# Tuning an antibody Fv against a plant SWIB/MDM2 domain

The starting design is an antibody Fv modelled against the SWIB/MDM2 domain of zinc finger CCCH domain-containing protein 19 from Arabidopsis thaliana. All structures and binding effects here are computed, not measured.

Target: SDETMEWASKELLDLVVHMRRGDRSFLPMLEVQTLLLAYIKRYNLRDPRRKSQVICDSRLQNLFGKSHVGHFEMLNLLDSHFLK

Starting design: VH: QVQLVQSGAEVKKPGASVKVSCKAFGYTFTDYDMHWVRQAPGQGLEWVGWIDPESGETNYAQKFQGRVTMTRDTSISTAYMELSRLRSDDTAVYYCARSEKDDRIFDIWGQGTMVTVSS VL: DIQMTQSPSSVSASVGDRVTIACRASESVRLLLNWYQQRPGKAPQLLIYAVMFDASGVPSRFSGSGSGTDFTLTINSLQPEDFATYYCQQVYSRSPTFGGGTKLEIK

Co-folded model of the target and the binder:
């Protein structure tokens, strides 16, 4: 399908487009990771009792497939969402 | 409420060993990693190594391989760092610090233990 | 080991000033960088983790930014209690390393 031609998965592009006001241009991994942390901070998704944990909202749950993700875990999970 | 309390200051001669203790209060000791960090007088922070109190697994900075041993006693929620073959440049304050498993974010620190090595 | 270089090594500033402290890694540490505050005679305390998240009880005047090799700690509206030495720490490698510290002094 046309979506297999994109540089990222549908779920990752949803995050990128949201944070960049519709801009879906390619971002390298580190910039995507930075954008993800900015998202987490904007929506206050960190677990205040467990600094290593993020409490996923619906968008992050679609992206990661979990209701909670570890900080290192989520950064590693992003790799599979880069399609080239 | 959550705190780490370390053993008192030590004065040692070159070639001796020192064993510093770090007792945990207010949390489940085996749920968190324990790290050791030292600071020579007027100097910065230097990571020495860590221990997983649940398994006893350790990892040491290369500089300390062969001279440091980290252990724990889970029955009294206490971690230990032993440094052998002391020399004058081991003079420092030694801190224990905890982190959540594998995140290495040192959220609680002990008060520090001064170890002085002099002839 | 990954070298962490802080600049400046010391800074003199007045209450109310905005202070910026830089931390540079010898290779990418991605977003795995923390900041600690150490007041004279005290143990270090966690200030900021994962580049930009304030630790519990840390005033909002402290903020962090950066990625990869270049990171910044900013103190907005400096207060007298902010007199301390600030350390960055990478936690990307199995052997975490600290920057050399930035000593903040009041004029």
């Amino acid at each position: 399908s046309d979506e297999t031609m994109e540089w990222a998965s549908k779920e990752l592009l949803d995050l990128v487009v949201h944070m960049r006001r519709g801009d879906r241009s390619f971002l390298p991994m580190l910039e995507v990771q930075t954008l993800l942390l900015a998202y987490i901070k904007r929506y206050n998704l960190r677990d205040p009792r467990r600094k290593s944990q993020v409490i996923c909202d619906s968008r992050l749950q679609n992206l990661f497939g979990k209701s909670h993700v570890g900080h290192f875990e989520m950064l590693n999970l992003l790799d599979s969402h880069f399609l080239k | 409420q959550v705190q780490l309390v370390q053993s008192g200051a030590e004065v040692k001669k070159p070639g001796a060993s020192v064993k510093v203790s770090c007792k945990a209060f207010g949390y489940t000791f085996t749920d968190y990693d324990m790290h050791w960090v030292r600071q020579a007088p007027g100097q910065g922070l230097e990571w020495v190594g860590w221990i997983d109190p649940e398994s006893g697994e350790t990892n040491y900075a290369q500089k300390f391989q062969g001279r440091v041993t980290m252990t724990r006693d889970t029955s009294i929620s206490t971690a230990y760092m032993e440094l052998s073959r002391l020399r004058s440049d081991d003079t420092a304050v030694y801190y224990c610090a905890r982190s959540e498993k594998d995140d290495r974010i040192f959220d609680i620190w002990g008060q520090g233990t001064m170890v002085t090595v002099s002839s | 080991d990954i070298q962490m270089t802080q600049s400046p090594s010391s800074v003199s500033a007045s209450v109310g000033d905005r202070v910026t402290i830089a931390c540079r890694a010898s290779e990418s540490v991605r977003l795995l960088l923390n900041w600690y505050q150490q007041r004279p005679g005290k143990a270090p305390q966690l200030l900021i983790y994962a580049v930009m998240f304030d630790a519990s009880g840390v005033p909002s005047r402290f903020s962090g930014s950066g990625s990869g090799t270049d990171f910044t700690l900013t103190i907005n509206s400096l207060q007298p209690e902010d007199f301390a030495t600030y350390y960055c720490q990478q936690v990307y490698s199995r052997s975490p390393t600290f920057g050399g510290g930035t000593k903040l002094e009041i004029k």

HC and LC mark the antibody's heavy and light chains, each numbered sequentially. The light chain lies across the target's helices: LC Leu31 meets target Gln33, Thr34 and Leu37, LC Leu32 meets target Phe72, and LC Met52 and Phe53 sit around target Leu37 and Lys41. Nearby, a positively charged target loop carries Arg46, Arg50 and Lys51. LC Leu46 and Tyr49 rest against it, and HC Glu100 and Asp107 form salt bridges to it.

## HC aspartate 102 to alanine

HC Asp102, in CDR-H3, only grazes target Phe72. Modelled with the target, the mutant is seemingly no different as a binder, so the starting design stays.

Alanine just brushes target Ser52 and Phe72. With so little contact either way, the acid probably contributes little.

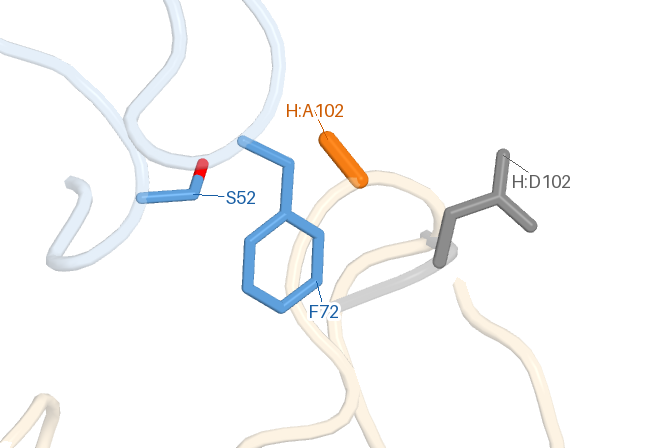
HC aspartate 102 to alanine, with the old side chain gray, the new one orange, and target Ser52 and Phe72 blue. Each close-up shows one of several predicted models, with close polar atoms joined by dashes; the description keeps to bonds found in a majority of the models.

## LC leucine 31 to tryptophan, phenylalanine 53 to leucine and valine 91 to tryptophan

LC Leu31, in CDR-L1, touches target Gln33, Thr34 and Leu37. LC Phe53, in CDR-L2, spans target Leu37, Ile40, Lys41 and Arg46, while LC Val91, in CDR-L3, skims target Phe72. Predicted binding under these substitutions is probably impaired, and they are dropped.

LC Trp31 extends to target Leu36, Met74 and Leu75, but LC Leu53 gives up target Leu37 and Ile40, and LC Trp91 finds no lasting partner. The lost packing may outweigh the gains, though the effects cannot be separated.

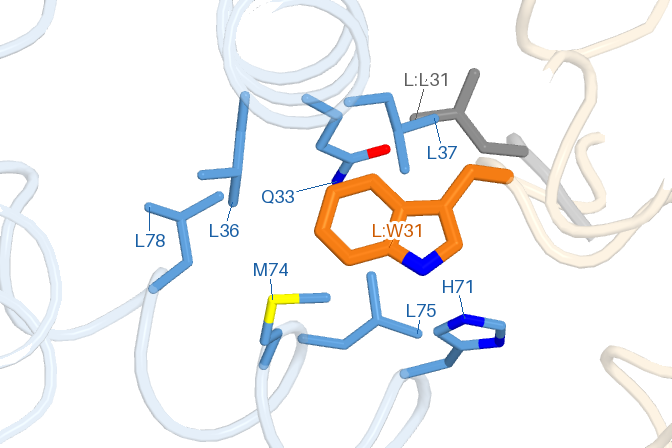
LC leucine 31 to tryptophan, near target Gln33, Leu36, Leu37, Met74 and Leu75.

## LC tyrosine 49 to glutamate

The framework residue LC Tyr49 lies against target Arg46 and Lys51. Computed binding deteriorates sharply versus the best design so far, so tyrosine stays.

Glutamate forms salt bridges with both, yet neither it nor LC Leu46 now packs against target Lys51. Arginine and lysine have long nonpolar stems, and covering them with a ring appears to matter more at this position than pairing their charges.

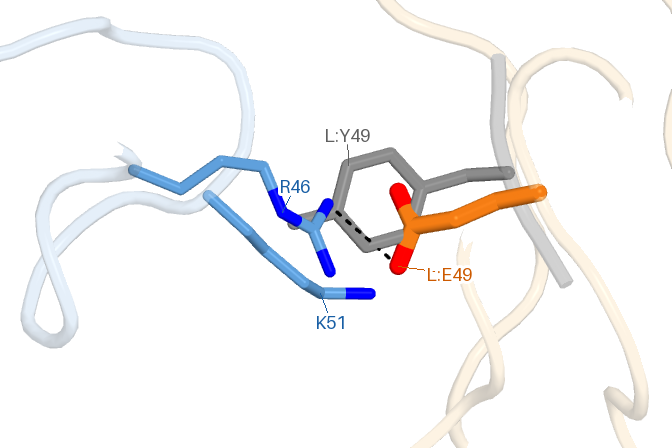
LC tyrosine 49 to glutamate, with target Arg46 and Lys51.

## LC phenylalanine 53 to aspartate

The ring of LC Phe53 sits among target Leu37, Ile40, Lys41 and Arg46. The modelled mutant is seemingly a far weaker binder and is discarded.

Its placement on the target is too uncertain for contacts to be read. A short, charged side chain plausibly makes a poor partner for leucine and isoleucine, even with positive charges nearby.

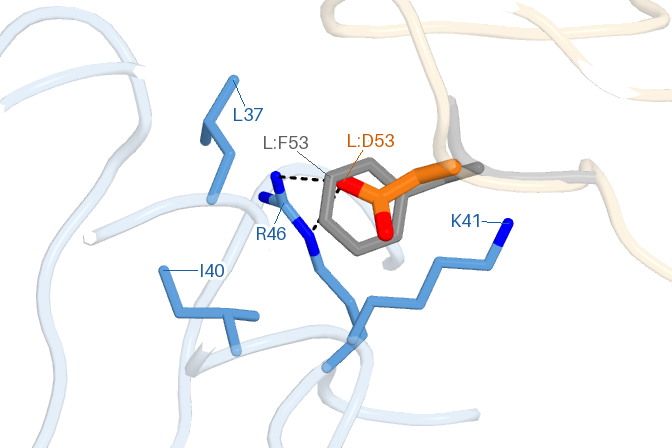
LC phenylalanine 53 to aspartate, with target Leu37, Ile40, Lys41 and Arg46.

## LC alanine 50 to histidine

LC Ala50, in CDR-L2, scarcely reaches target Leu37 and His71. Predicted binding under this substitution is improved, and the mutant becomes the best design so far.

Histidine rests against target His71 and hydrogen-bonds to target Arg46. Meanwhile HC Glu100 trades a hydrogen bond with target Ser52 for a salt bridge with target Lys51. The polar ring likely fills space that alanine leaves unused.

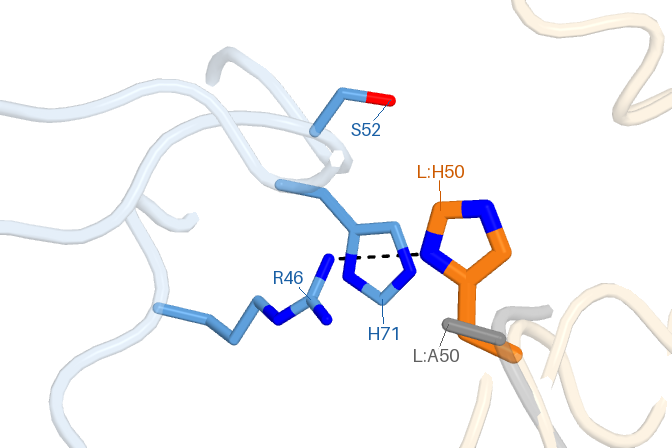
LC alanine 50 to histidine, with target Arg46, Ser52 and His71.

## HC aspartate 103 to serine, LC leucine 31 to valine and LC methionine 52 to isoleucine

HC Asp103 now only skims target Lys51 and Ser52. LC Leu31 contacts target Gln33, Thr34 and Leu37, and LC Met52 contacts target Leu37 and Lys41. Computed binding improves over the best design so far, and all three substitutions are carried forward.

LC Val31 exchanges target Thr34 for Leu75, and LC Ile52 keeps methionine's contacts, including a backbone hydrogen bond to target Lys41. HC Ser103 stays peripheral, while HC Glu100 gains hydrogen bonds to target Ser52 and loses its salt bridge to target Lys51. Compact branched side chains may suit the helices better, but no single substitution can take the credit.

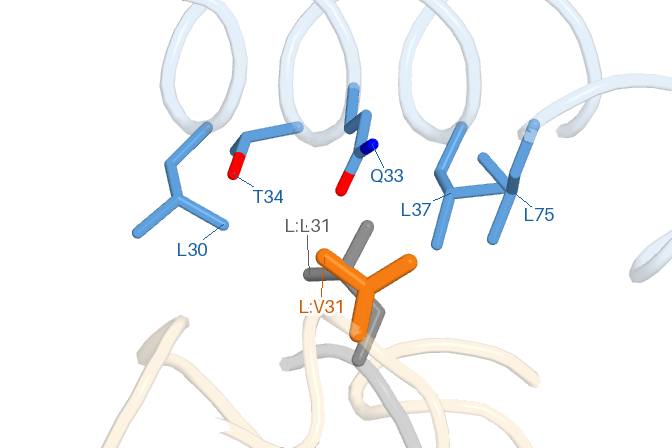
LC leucine 31 to valine, near target Gln33, Thr34, Leu37 and Leu75.

## HC glutamate 100 to tryptophan, LC tyrosine 49 to glutamate and LC phenylalanine 53 to aspartate

HC Glu100 engages target Arg50, Lys51 and Ser52, and LC Tyr49 touches target Arg46 and Lys51. LC Phe53 now reaches target His71 as well as its earlier partners. In the modelled complex, this mutant is seemingly a much weaker binder, and it is set aside.

No reliable arrangement emerges. Each LC substitution was already very costly alone, so the result says little about the tryptophan.

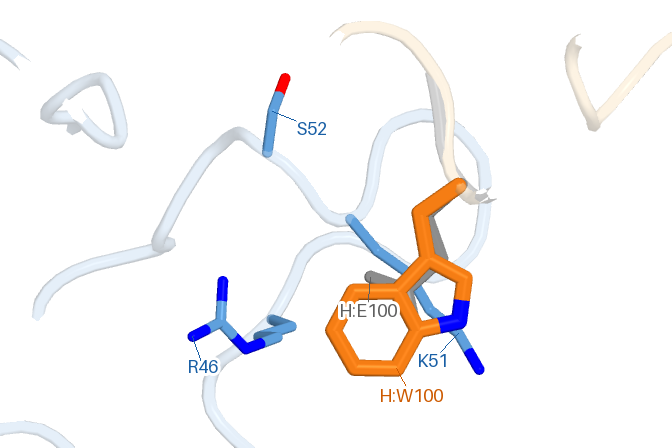
HC glutamate 100 to tryptophan, with the old binder laid onto the new pose beside target Arg46, Lys51 and Ser52.

## LC arginine 30 to glutamine

LC Arg30, in CDR-L1, leans on target Gln33 and hydrogen-bonds to target Asn76. Predicted binding with glutamine is slightly improved, and the substitution is kept.

Glutamine touches target Leu30 and Gln33, hydrogen-bonding to the latter. A shorter, neutral side chain may fit this edge of the helix a little better.

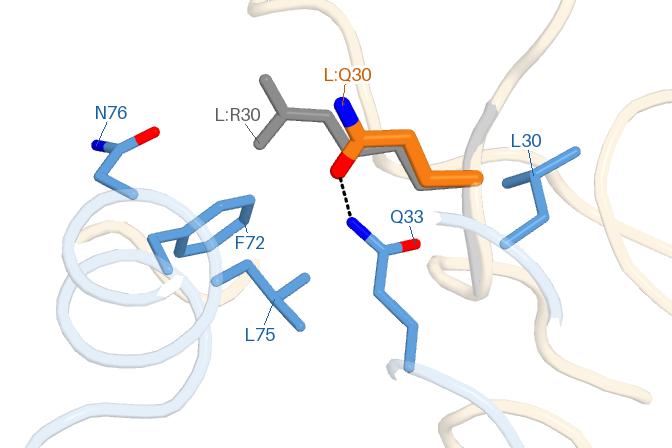
LC arginine 30 to glutamine, near target Leu30, Gln33 and Asn76.

## LC phenylalanine 53 to isoleucine

LC Phe53 contacts target Leu37, Ile40, Lys41, Arg46 and His71. Computed binding falls far below that of the best design so far, so phenylalanine remains.

Isoleucine retains only target Lys41, and LC Val31 loses target Leu75. Being hydrophobic is apparently not enough: the site seems to need the ring's reach and flat shape.

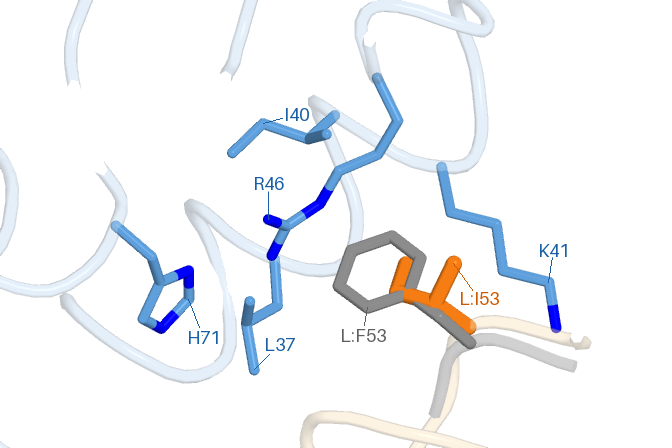
LC phenylalanine 53 to isoleucine, with target Leu37, Ile40, Lys41, Arg46 and His71.

## LC alanine 55 to aspartate

LC Ala55, in CDR-L2, has no consistent contact with the target. The modelled mutant is seemingly a stronger binder and becomes the best design so far.

Aspartate forms a salt bridge with target Lys51. Unlike glutamate at LC position 49, it adds charge pairing without sacrificing packing, which likely explains the gain.

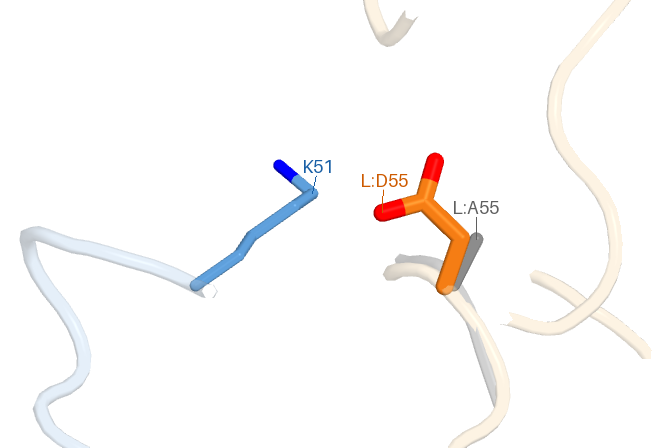
LC alanine 55 to aspartate, with target Lys51.

## HC serine 103 to methionine

HC Ser103 lightly brushes target Ser52 and Phe72. Predicted binding under this substitution is impaired, and serine is retained.

Methionine presses against target Ser52, His71 and Phe72, but HC Asp107 loses its packing and salt bridge with target Lys51, and LC Gln30 stops packing against target Gln33. The extra bulk may displace contacts worth more than those it adds.

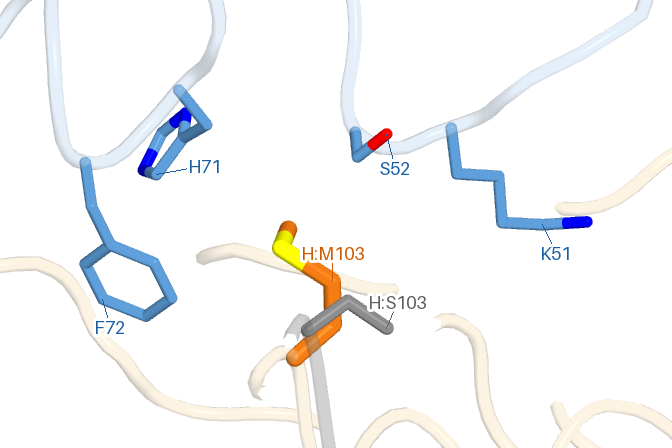
HC serine 103 to methionine, with target Lys51, Ser52, His71 and Phe72.

## LC aspartate 55 to glutamate

LC Asp55 pairs with target Lys51. Computed binding holds about steady versus the best design so far, which keeps its aspartate.

Glutamate makes the same salt bridge, suggesting that charge matters more here than length.

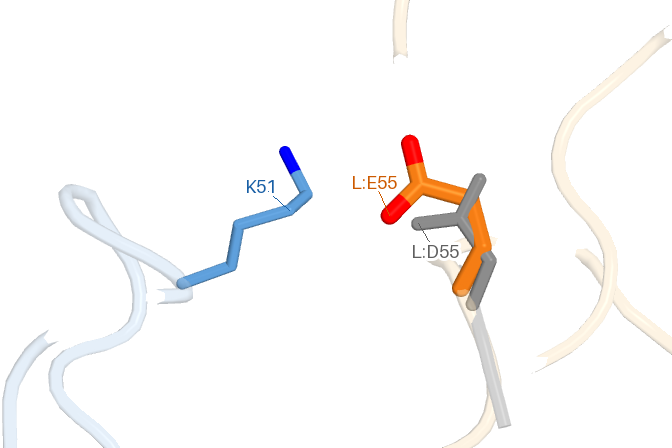
LC aspartate 55 to glutamate, with target Lys51.

## LC aspartate 54 to valine

LC Asp54, in CDR-L2, hydrogen-bonds through its backbone to target Arg46. The modelled mutant is seemingly no different as a binder and is not adopted.

Valine only grazes target Arg46, and LC Tyr49 loses its hydrogen bond to that residue. New packing between HC Ile105 and target Lys51 may compensate, though the contacts give no clear explanation.

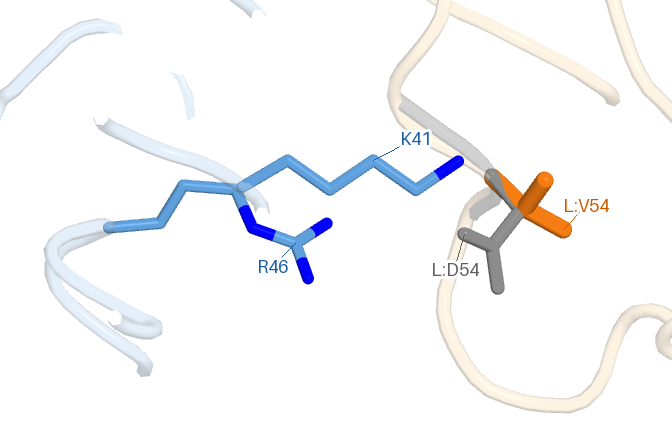
LC aspartate 54 to valine, with target Lys41 and Arg46.

## HC glutamate 100 to glutamine, HC aspartate 107 to tryptophan and LC phenylalanine 53 to asparagine

HC Glu100 lies along target Arg50, Lys51 and Ser52, HC Asp107 pairs with target Lys51, and LC Phe53 covers the patch around target Leu37 and Ile40. Predicted binding under these substitutions is severely impaired, and none is kept.

The mutant cannot be placed with confidence. Losing the ring could suffice, given the other results at that position, although removing the acids may add to the cost.

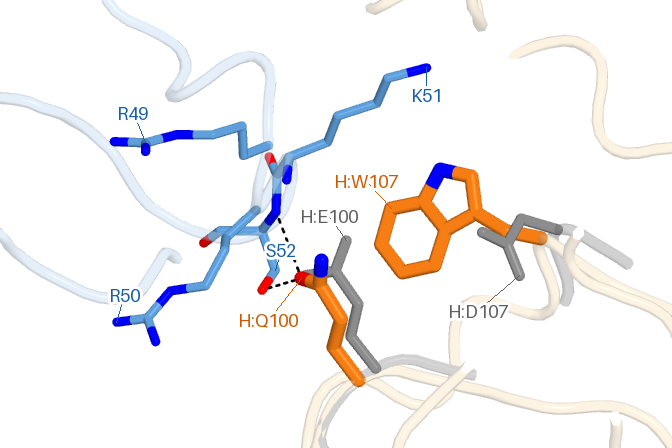
HC glutamate 100 to glutamine and HC aspartate 107 to tryptophan, with target Arg49, Arg50, Lys51 and Ser52.

## The resulting design

The best design overall carries HC Ser103 and LC Gln30, Val31, His50, Ile52 and Asp55. It is predicted to bind far better than the starting design, with a confidently modelled interface.

Final design: VH: QVQLVQSGAEVKKPGASVKVSCKAFGYTFTDYDMHWVRQAPGQGLEWVGWIDPESGETNYAQKFQGRVTMTRDTSISTAYMELSRLRSDDTAVYYCARSEKDSRIFDIWGQGTMVTVSS VL: DIQMTQSPSSVSASVGDRVTIACRASESVQVLLNWYQQRPGKAPQLLIYHVIFDDSGVPSRFSGSGSGTDFTLTINSLQPEDFATYYCQQVYSRSPTFGGGTKLEIK

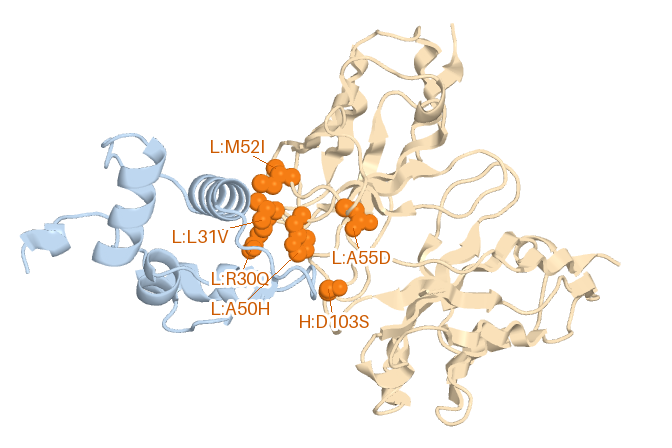
The whole final complex, with the target pale blue, the binder pale orange, and side chains that differ from the start as orange spheres.

## What this target wants from a binder

The predictions favor aromatic packing at the center: LC Phe53 against target Leu37, Ile40 and their neighbors, and LC Tyr49 against target Arg46 and Lys51. A polar ring, LC His50, suits the space beside target His71. Along the helices they favor LC Gln30 slightly, and compact hydrophobic side chains at LC positions 31 and 52, though these were tested only together with HC Ser103.

Around target Lys51, the favored design keeps HC Glu100 and Asp107 and adds an acid, aspartate or glutamate, at LC position 55. The predictions argue against trading either central ring for an acid, replacing LC Phe53 with a smaller hydrophobic residue, or putting bulky methionine at HC position 103. Added contacts appear most useful when they leave the central packing intact.